# Redesigning a minibinder for a Collinsella IS200-like transposase domain

The target is a transposase IS200-like domain-containing protein from Collinsella.

Target sequence: MPRCAREISLTGYYHVFDRGNSKQIIFEDDSDRYRFLSDISDRFACHDVAVLAWCLMDNHFHLMVDDPFDNLSKSMQCALTAYAKYFNGKTGRTGHLFDNRYSRVAVESDTQAVQLLDYIHLNPVKGALDSLEAYRWSSYKAYQLGYDPFDICDAAPHARYCRGFPSLLRAS

Starting binder: QEEFDDEDYMEELFDLAFKFLAAQPSPNNRTFLILFVPFFKKVRKQGEKGAEIAKEMIRMLKEGASMEELIEFMKAYLEAN

All structures and binding outcomes here are predictions from modeling, not measurements.

## N29->Y, F40->Y and K41->E

When N29->Y, F40->Y and K41->E enter the starting binder, predicted binding improves. All three sit on helix 2. Where N29 only grazed target Q115, Y29 packs against Q115 and D118 and hydrogen-bonds to D118. Y40 keeps phenylalanine's packing on target V125 and K126, adding a hydrogen bond to the K126 backbone.

E41 still touches target V125, but the links from binder positions 41 and 45 to target D130 disappear. The tyrosines, each pairing a ring with a hydroxyl, plausibly outweigh that loss. This variant becomes the parent sequence.

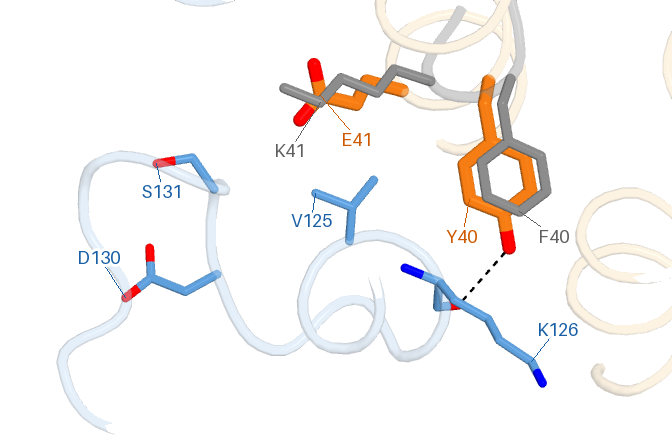
F40->Y and K41->E near target V125, K126, D130 and S131, with old side chains gray, new ones orange and target residues blue. Here and below, any dashes link polar atoms that lie close in one sampled model; the discussion ignores those that don't recur across predictions.

## L21->T, R30->N and Y40->D

With L21->T, R30->N and Y40->D, the binder is expected to bind far less tightly. No reliable pose emerges. In the parent, L21's backbone hydrogen-bonds to target Q115, and R30 brushes target residues 163 to 165. Trading Y40's ring for a short, charged aspartate is a likely culprit, though it isn't tested alone. The parent stays.

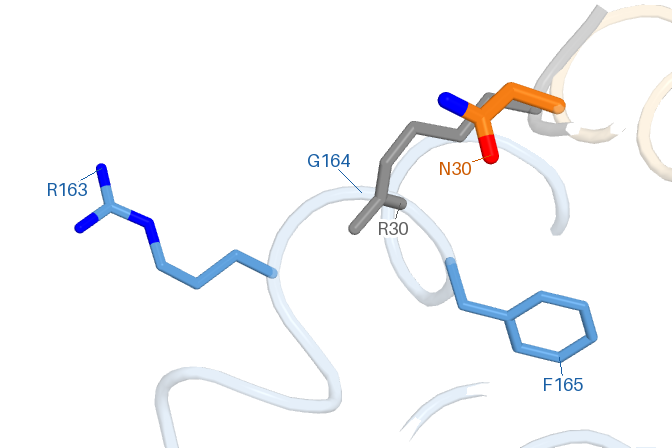
R30->N near target R163, G164 and F165, with the variant overlaid on the parent's pose.

## R30->Q and I34->K

The variant with R30->Q and I34->K is predicted to gain affinity. On helix 2, Q30 rests against target L168, replacing arginine's glancing contacts. I34 hardly reached L168, and K34 has no lasting partner. Placing a polar residue where isoleucine was little used may help, but the contributions can't be separated. Both changes carry forward.

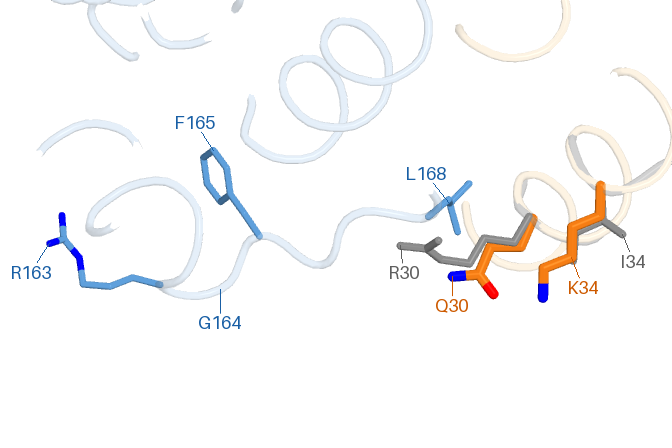
R30->Q and I34->K beside target R163, G164, F165 and L168.

## D15->S and R44->I

Against the parent sequence, D15->S with R44->I computes as strongly negative for binding. D15, on helix 1, hydrogen-bonds to target Y119 and forms a salt bridge with K126; serine does neither. On helix 2, I44 still packs against target A128 but cannot supply arginine's hydrogen bond to the K126 backbone. New contacts from binder E41 to target S131 and L132 apparently fail to compensate, and the variant is dropped.

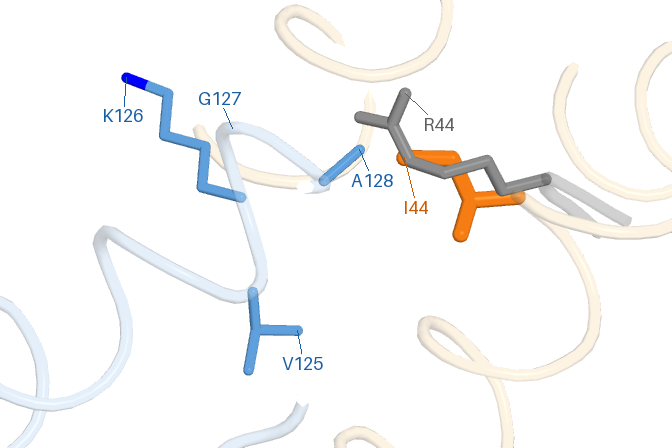
R44->I beside target V125, K126, G127 and A128.

## D15->L and R44->Q

Following D15->L and R44->Q, modeled binding is reduced. L15 only skims target Y119 and K126, while Q44 hydrogen-bonds to the backbone of V125 instead of K126. The binder shifts, gaining an E11 salt bridge to target K126 and an E41 bond to target L132, but losing Q30's packing. Both replacements for D15 remove its carboxylate, which suggests that group matters. The parent is retained.

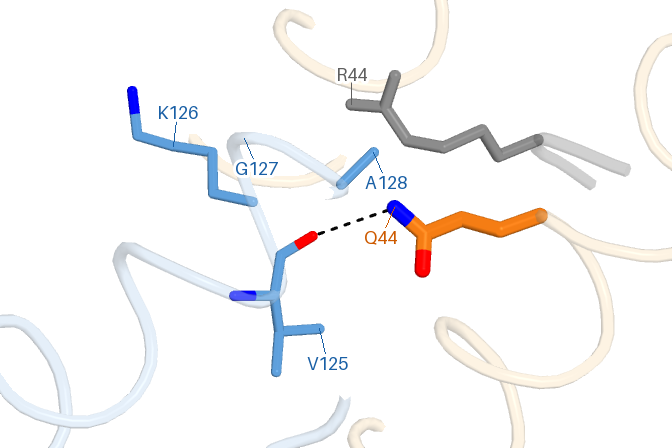
R44->Q alongside target residues V125 through A128.

## D6->K, E7->Q and P25->E

Introducing D6->K, E7->Q and P25->E leaves predicted binding essentially unchanged. Position 6 on helix 1 and position 25 in a loop make no sustained target contact before or after. Q7, also on helix 1, comes just within reach of target K126 and G127. The interface hardly changes, and none of the three is adopted.

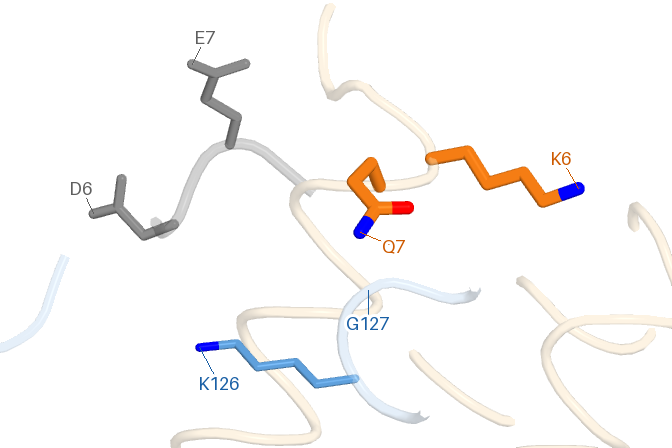
E7->Q and D6->K near target K126 and G127, with the parent overlaid on the new pose.

## D5->S, E7->Q and A22->L

With D5->S, E7->Q and A22->L, the binder is expected to bind less tightly. Loop position 5 stays off the interface, and Q7 gains a hydrogen bond to the target's K126 backbone. On helix 1, L22 presses against target Q115, which alanine scarcely touched. These added contacts don't explain the decline. The parent stands.

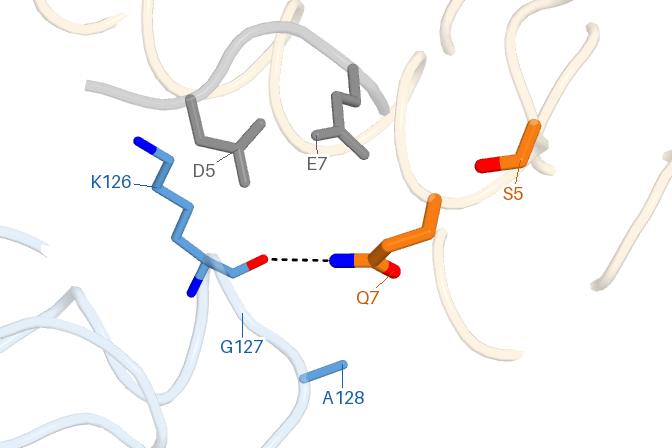
E7->Q and D5->S near target K126, G127 and A128, with the parent overlaid on the new pose.

## D5->S, R44->Q and L61->I

The variant with D5->S, R44->Q and L61->I is predicted to gain affinity. Q44 keeps arginine's packing on target A128 and hydrogen-bonds to the backbones of both V125 and K126, where R44 bonded only to K126. An amide suits such exposed backbone. Neither position 5 nor position 61, on helix 3, engages the target, so Q44 is the most visible explanation, though not a proven one. All three join the parent sequence.

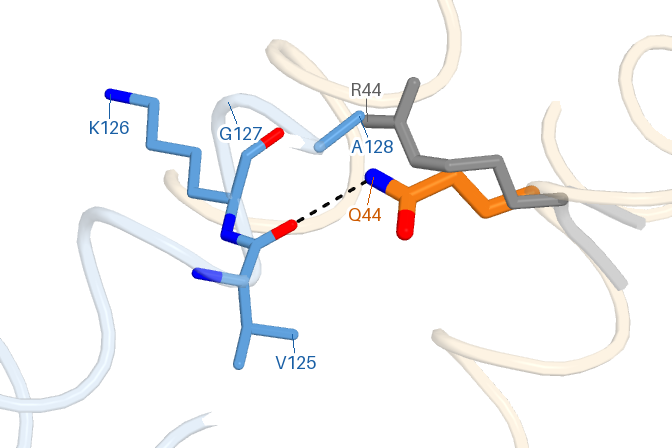
R44->Q next to target V125, K126, G127 and A128.

## E7->Q and A22->L

Compared with the new parent, E7->Q with A22->L computes as negative for binding. Again Q7 bonds to the target's K126 backbone and L22 packs on target Q115. A bulky, nonpolar leucine may be a poor neighbor for that polar side chain, although the contacts alone show no fault. Neither change is kept.

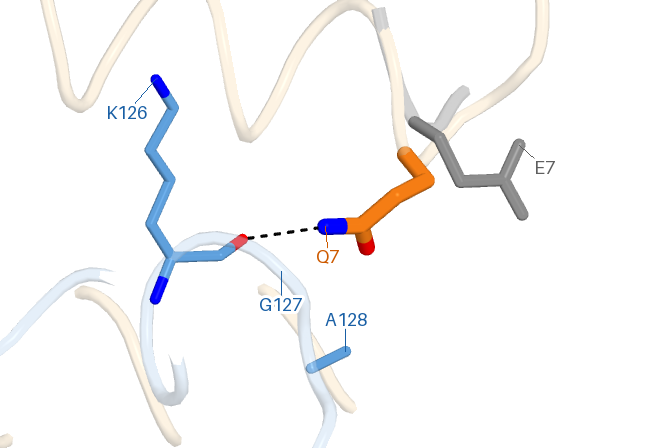
E7->Q near target K126, G127 and A128.

## F14->Y, F18->Y and Q44->D

After F14->Y, F18->Y and Q44->D, modeled binding falls sharply. The binder finds no dependable pose. In the parent, both helix 1 phenylalanines pack on target Y119 and L122, with F14 also reaching K126 and F18 reaching D118. Added hydroxyls may be hard to bury there, and aspartate cannot donate glutamine's hydrogen bonds. The variant is set aside.

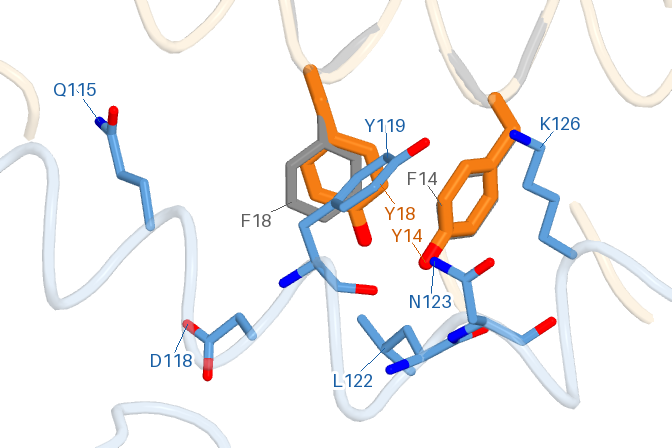
F18->Y and F14->Y near target D118, Y119, L122 and K126, with the variant overlaid on the parent's pose.

## E7->Q, A22->L and P25->E

When E7->Q, A22->L and P25->E are introduced, predicted binding stays about the same. Q7 bonds to the target's K126 backbone, L22 now leans on target Q112, and binder Y29 and Q30 lose touch with target L168. Without P25->E, the same pair lowered predicted binding, so E25 seems to help despite having no steady target contact. The parent remains.

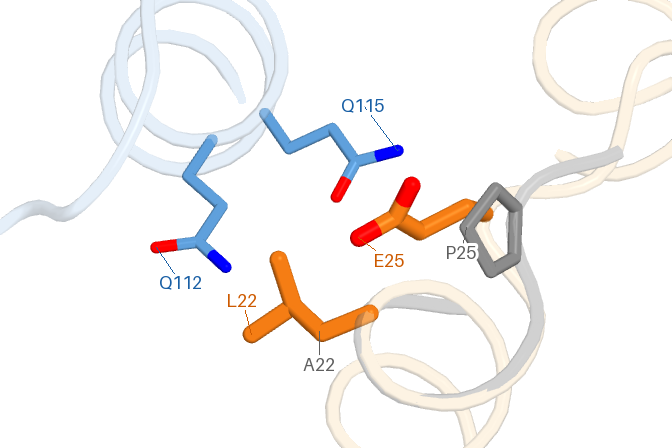
A22->L and P25->E near target Q112 and Q115.

## A22->L and A76->D

With A22->L and A76->D, the binder is expected to bind much less tightly. L22 packs on target Q112 and Q115, while binder Q30 leaves target L168. Position 76 lies on helix 4, off the interface. Aspartate favors helices less than alanine does, so it might unsettle the fold. Both changes are discarded.

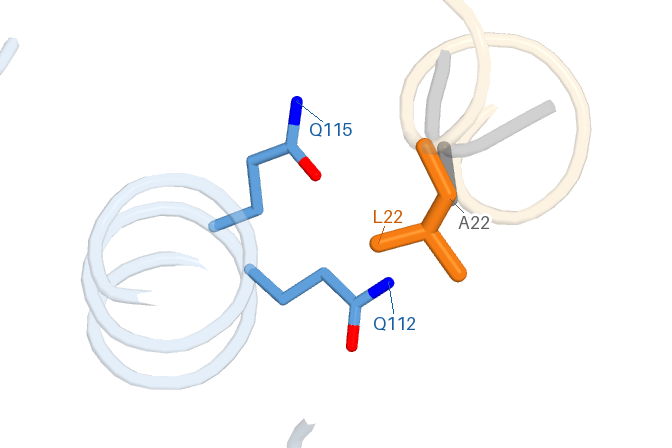
A22->L beside target Q112 and Q115.

## F14->Y and F18->I

The variant with F14->Y and F18->I is predicted to lose a great deal of affinity. No trustworthy pose is found, this time with Q44 intact, which points to the phenylalanine pair itself. Tyrosine adds polarity and isoleucine removes a broad ring, and either could spoil the fit against target Y119 and L122. The parent keeps both phenylalanines.

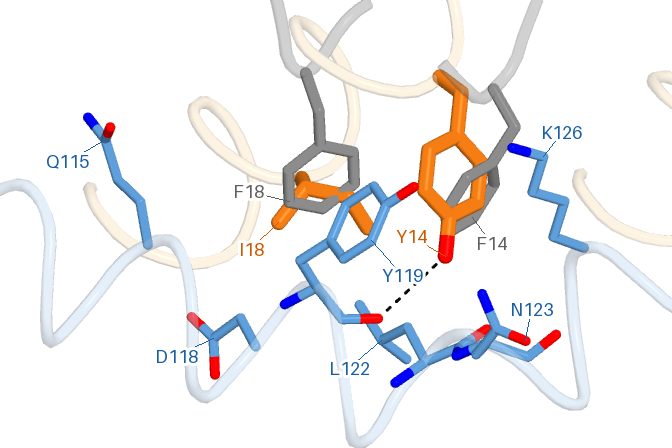
F14->Y and F18->I beside target D118, Y119, L122 and K126.

## F18->M, Q44->F and K75->E

Relative to the parent, F18->M, Q44->F and K75->E compute as strongly negative for binding. M18 holds on to target Y119 but loses D118 and L122. F44 lies against target G127 and A128, giving up both backbone hydrogen bonds. Position 75, on helix 4, stays clear of the target. Hydrophobic character alone seems insufficient at 18 or 44, and the variant goes no further.

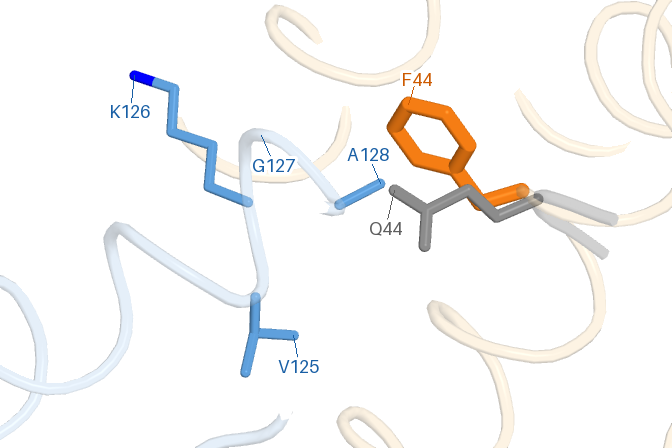
Q44->F against target V125, K126, G127 and A128.

## E7->Q and P25->E

Following E7->Q and P25->E, modeled binding is enhanced. Q7 donates a hydrogen bond to the target's K126 backbone, which glutamate did not make. E25 has no stable target contact, and binder Q30's packing on target L168 proves dispensable.

Adding A22->L to this pair gave no predicted gain, which marks leucine as a liability. The earlier variant combining the pair with D6->K was also flat, but had a different parent. Q7 and E25 enter the parent sequence.

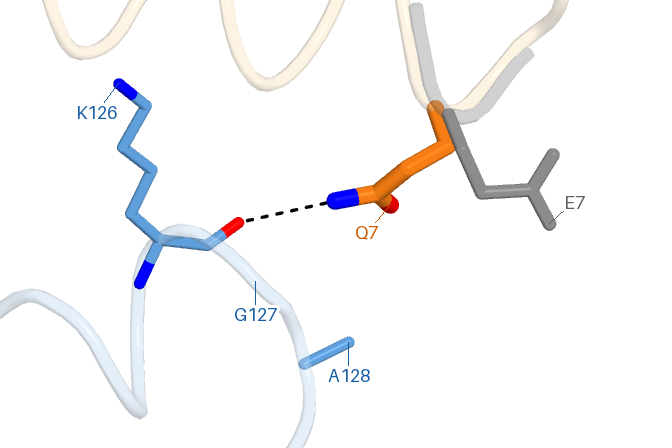
E7->Q alongside target K126, G127 and A128.

## A22->L and A76->D

When A22->L and A76->D are introduced into this updated parent, predicted binding weakens. The drop is smaller than before. L22 again meets target Q112 and Q115, and D76 stays off the interface, so the extra packing still brings no apparent benefit. Both alanines stay.

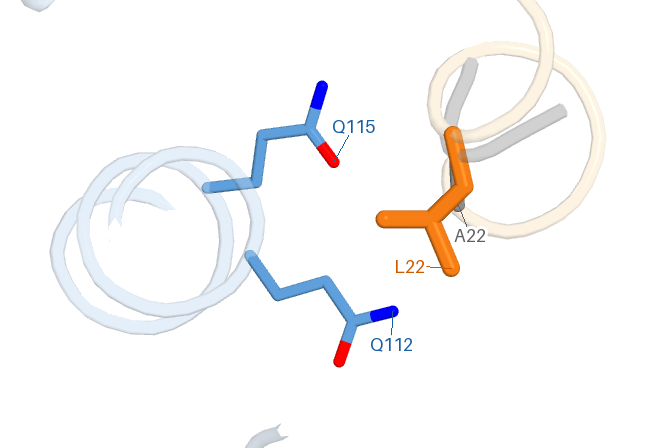
A22->L next to target Q112 and Q115.

## Q7->E, F18->M and Q44->K

With Q7->E, F18->M and Q44->K, the binder is expected to bind far less tightly. Its pose is too uncertain to read new contacts from. The changes replace both glutamines that bond to the target's K126 backbone, along with the ring that packs on D118, Y119 and L122. Blame can't be divided among them, and the parent is unchanged.

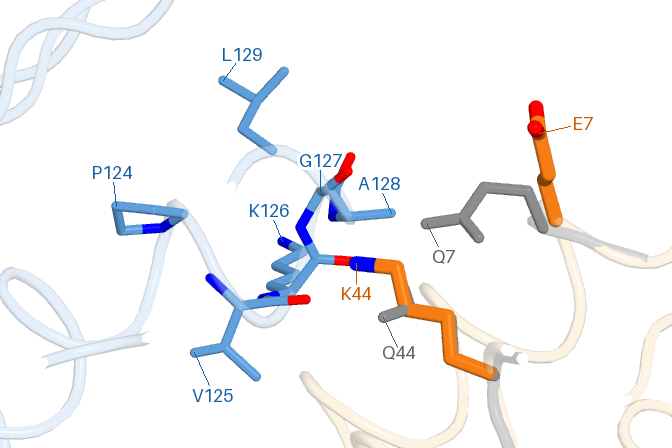
Q44->K and Q7->E near target P124 through L129, with the variant overlaid on the parent's pose.

## A22->L and Y77->F

The variant with A22->L and Y77->F is predicted to lose affinity. L22 once more packs on target Q112 and Q115. Position 77, on helix 4, doesn't engage the target with either ring, yet binder Q44 loses its bond to the target's V125 backbone. That loss may add to leucine's cost. Neither change carries forward.

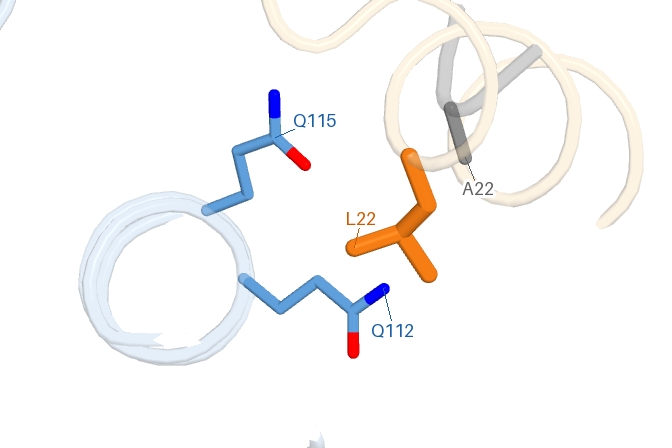
A22->L near target Q112 and Q115.

## What this target wants from a binder

The best design is the parent sequence formed by adding E7->Q and P25->E. It is predicted to bind far better than the starting binder, with a confidently modeled interface.

Final binder: QEEFSDQDYMEELFDLAFKFLAAQESPNYQTFLKLFVPFYEKVQKQGEKGAEIAKEMIRMIKEGASMEELIEFMKAYLEAN

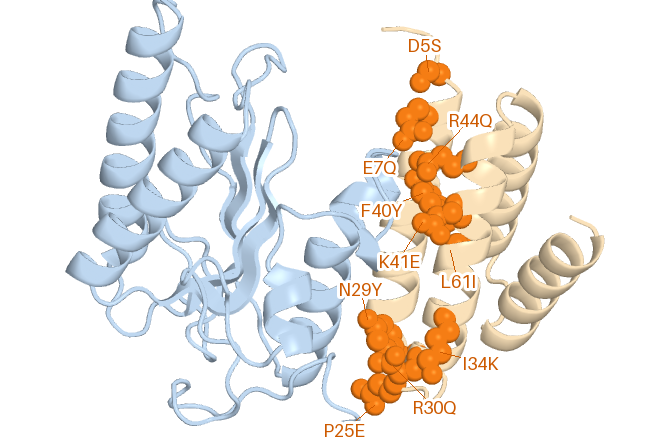
The final complex, with the target pale blue, the binder pale orange and side chains that differ from the start as orange spheres.

The predictions favor a hydrophobic center on binder helices 1 and 2. F14 and F18 cover target Y119 and L122, supported by L33 and V37 against L122. Every variant that alters the phenylalanines fares far worse in the models, though always with several changes at once.

Around that center, the models prefer well-placed polar groups. Binder D15 links target Y119 and K126, Y29 bonds to target D118, and L21's backbone bonds to target Q115. Target K126 is a hub: binder E11, F14 and Y40 pack on it, while Q7, Y40 and Q44 hydrogen-bond to its backbone. Binder Y40, E41 and Q44 also engage target V125.

The predictions argue against removing the carboxylate at binder position 15, the ring at 40 or the amide at 44, and against leucine at 22 despite its extra packing. They favor E25 and, more tentatively, keeping A76, so positions off the interface deserve attention too.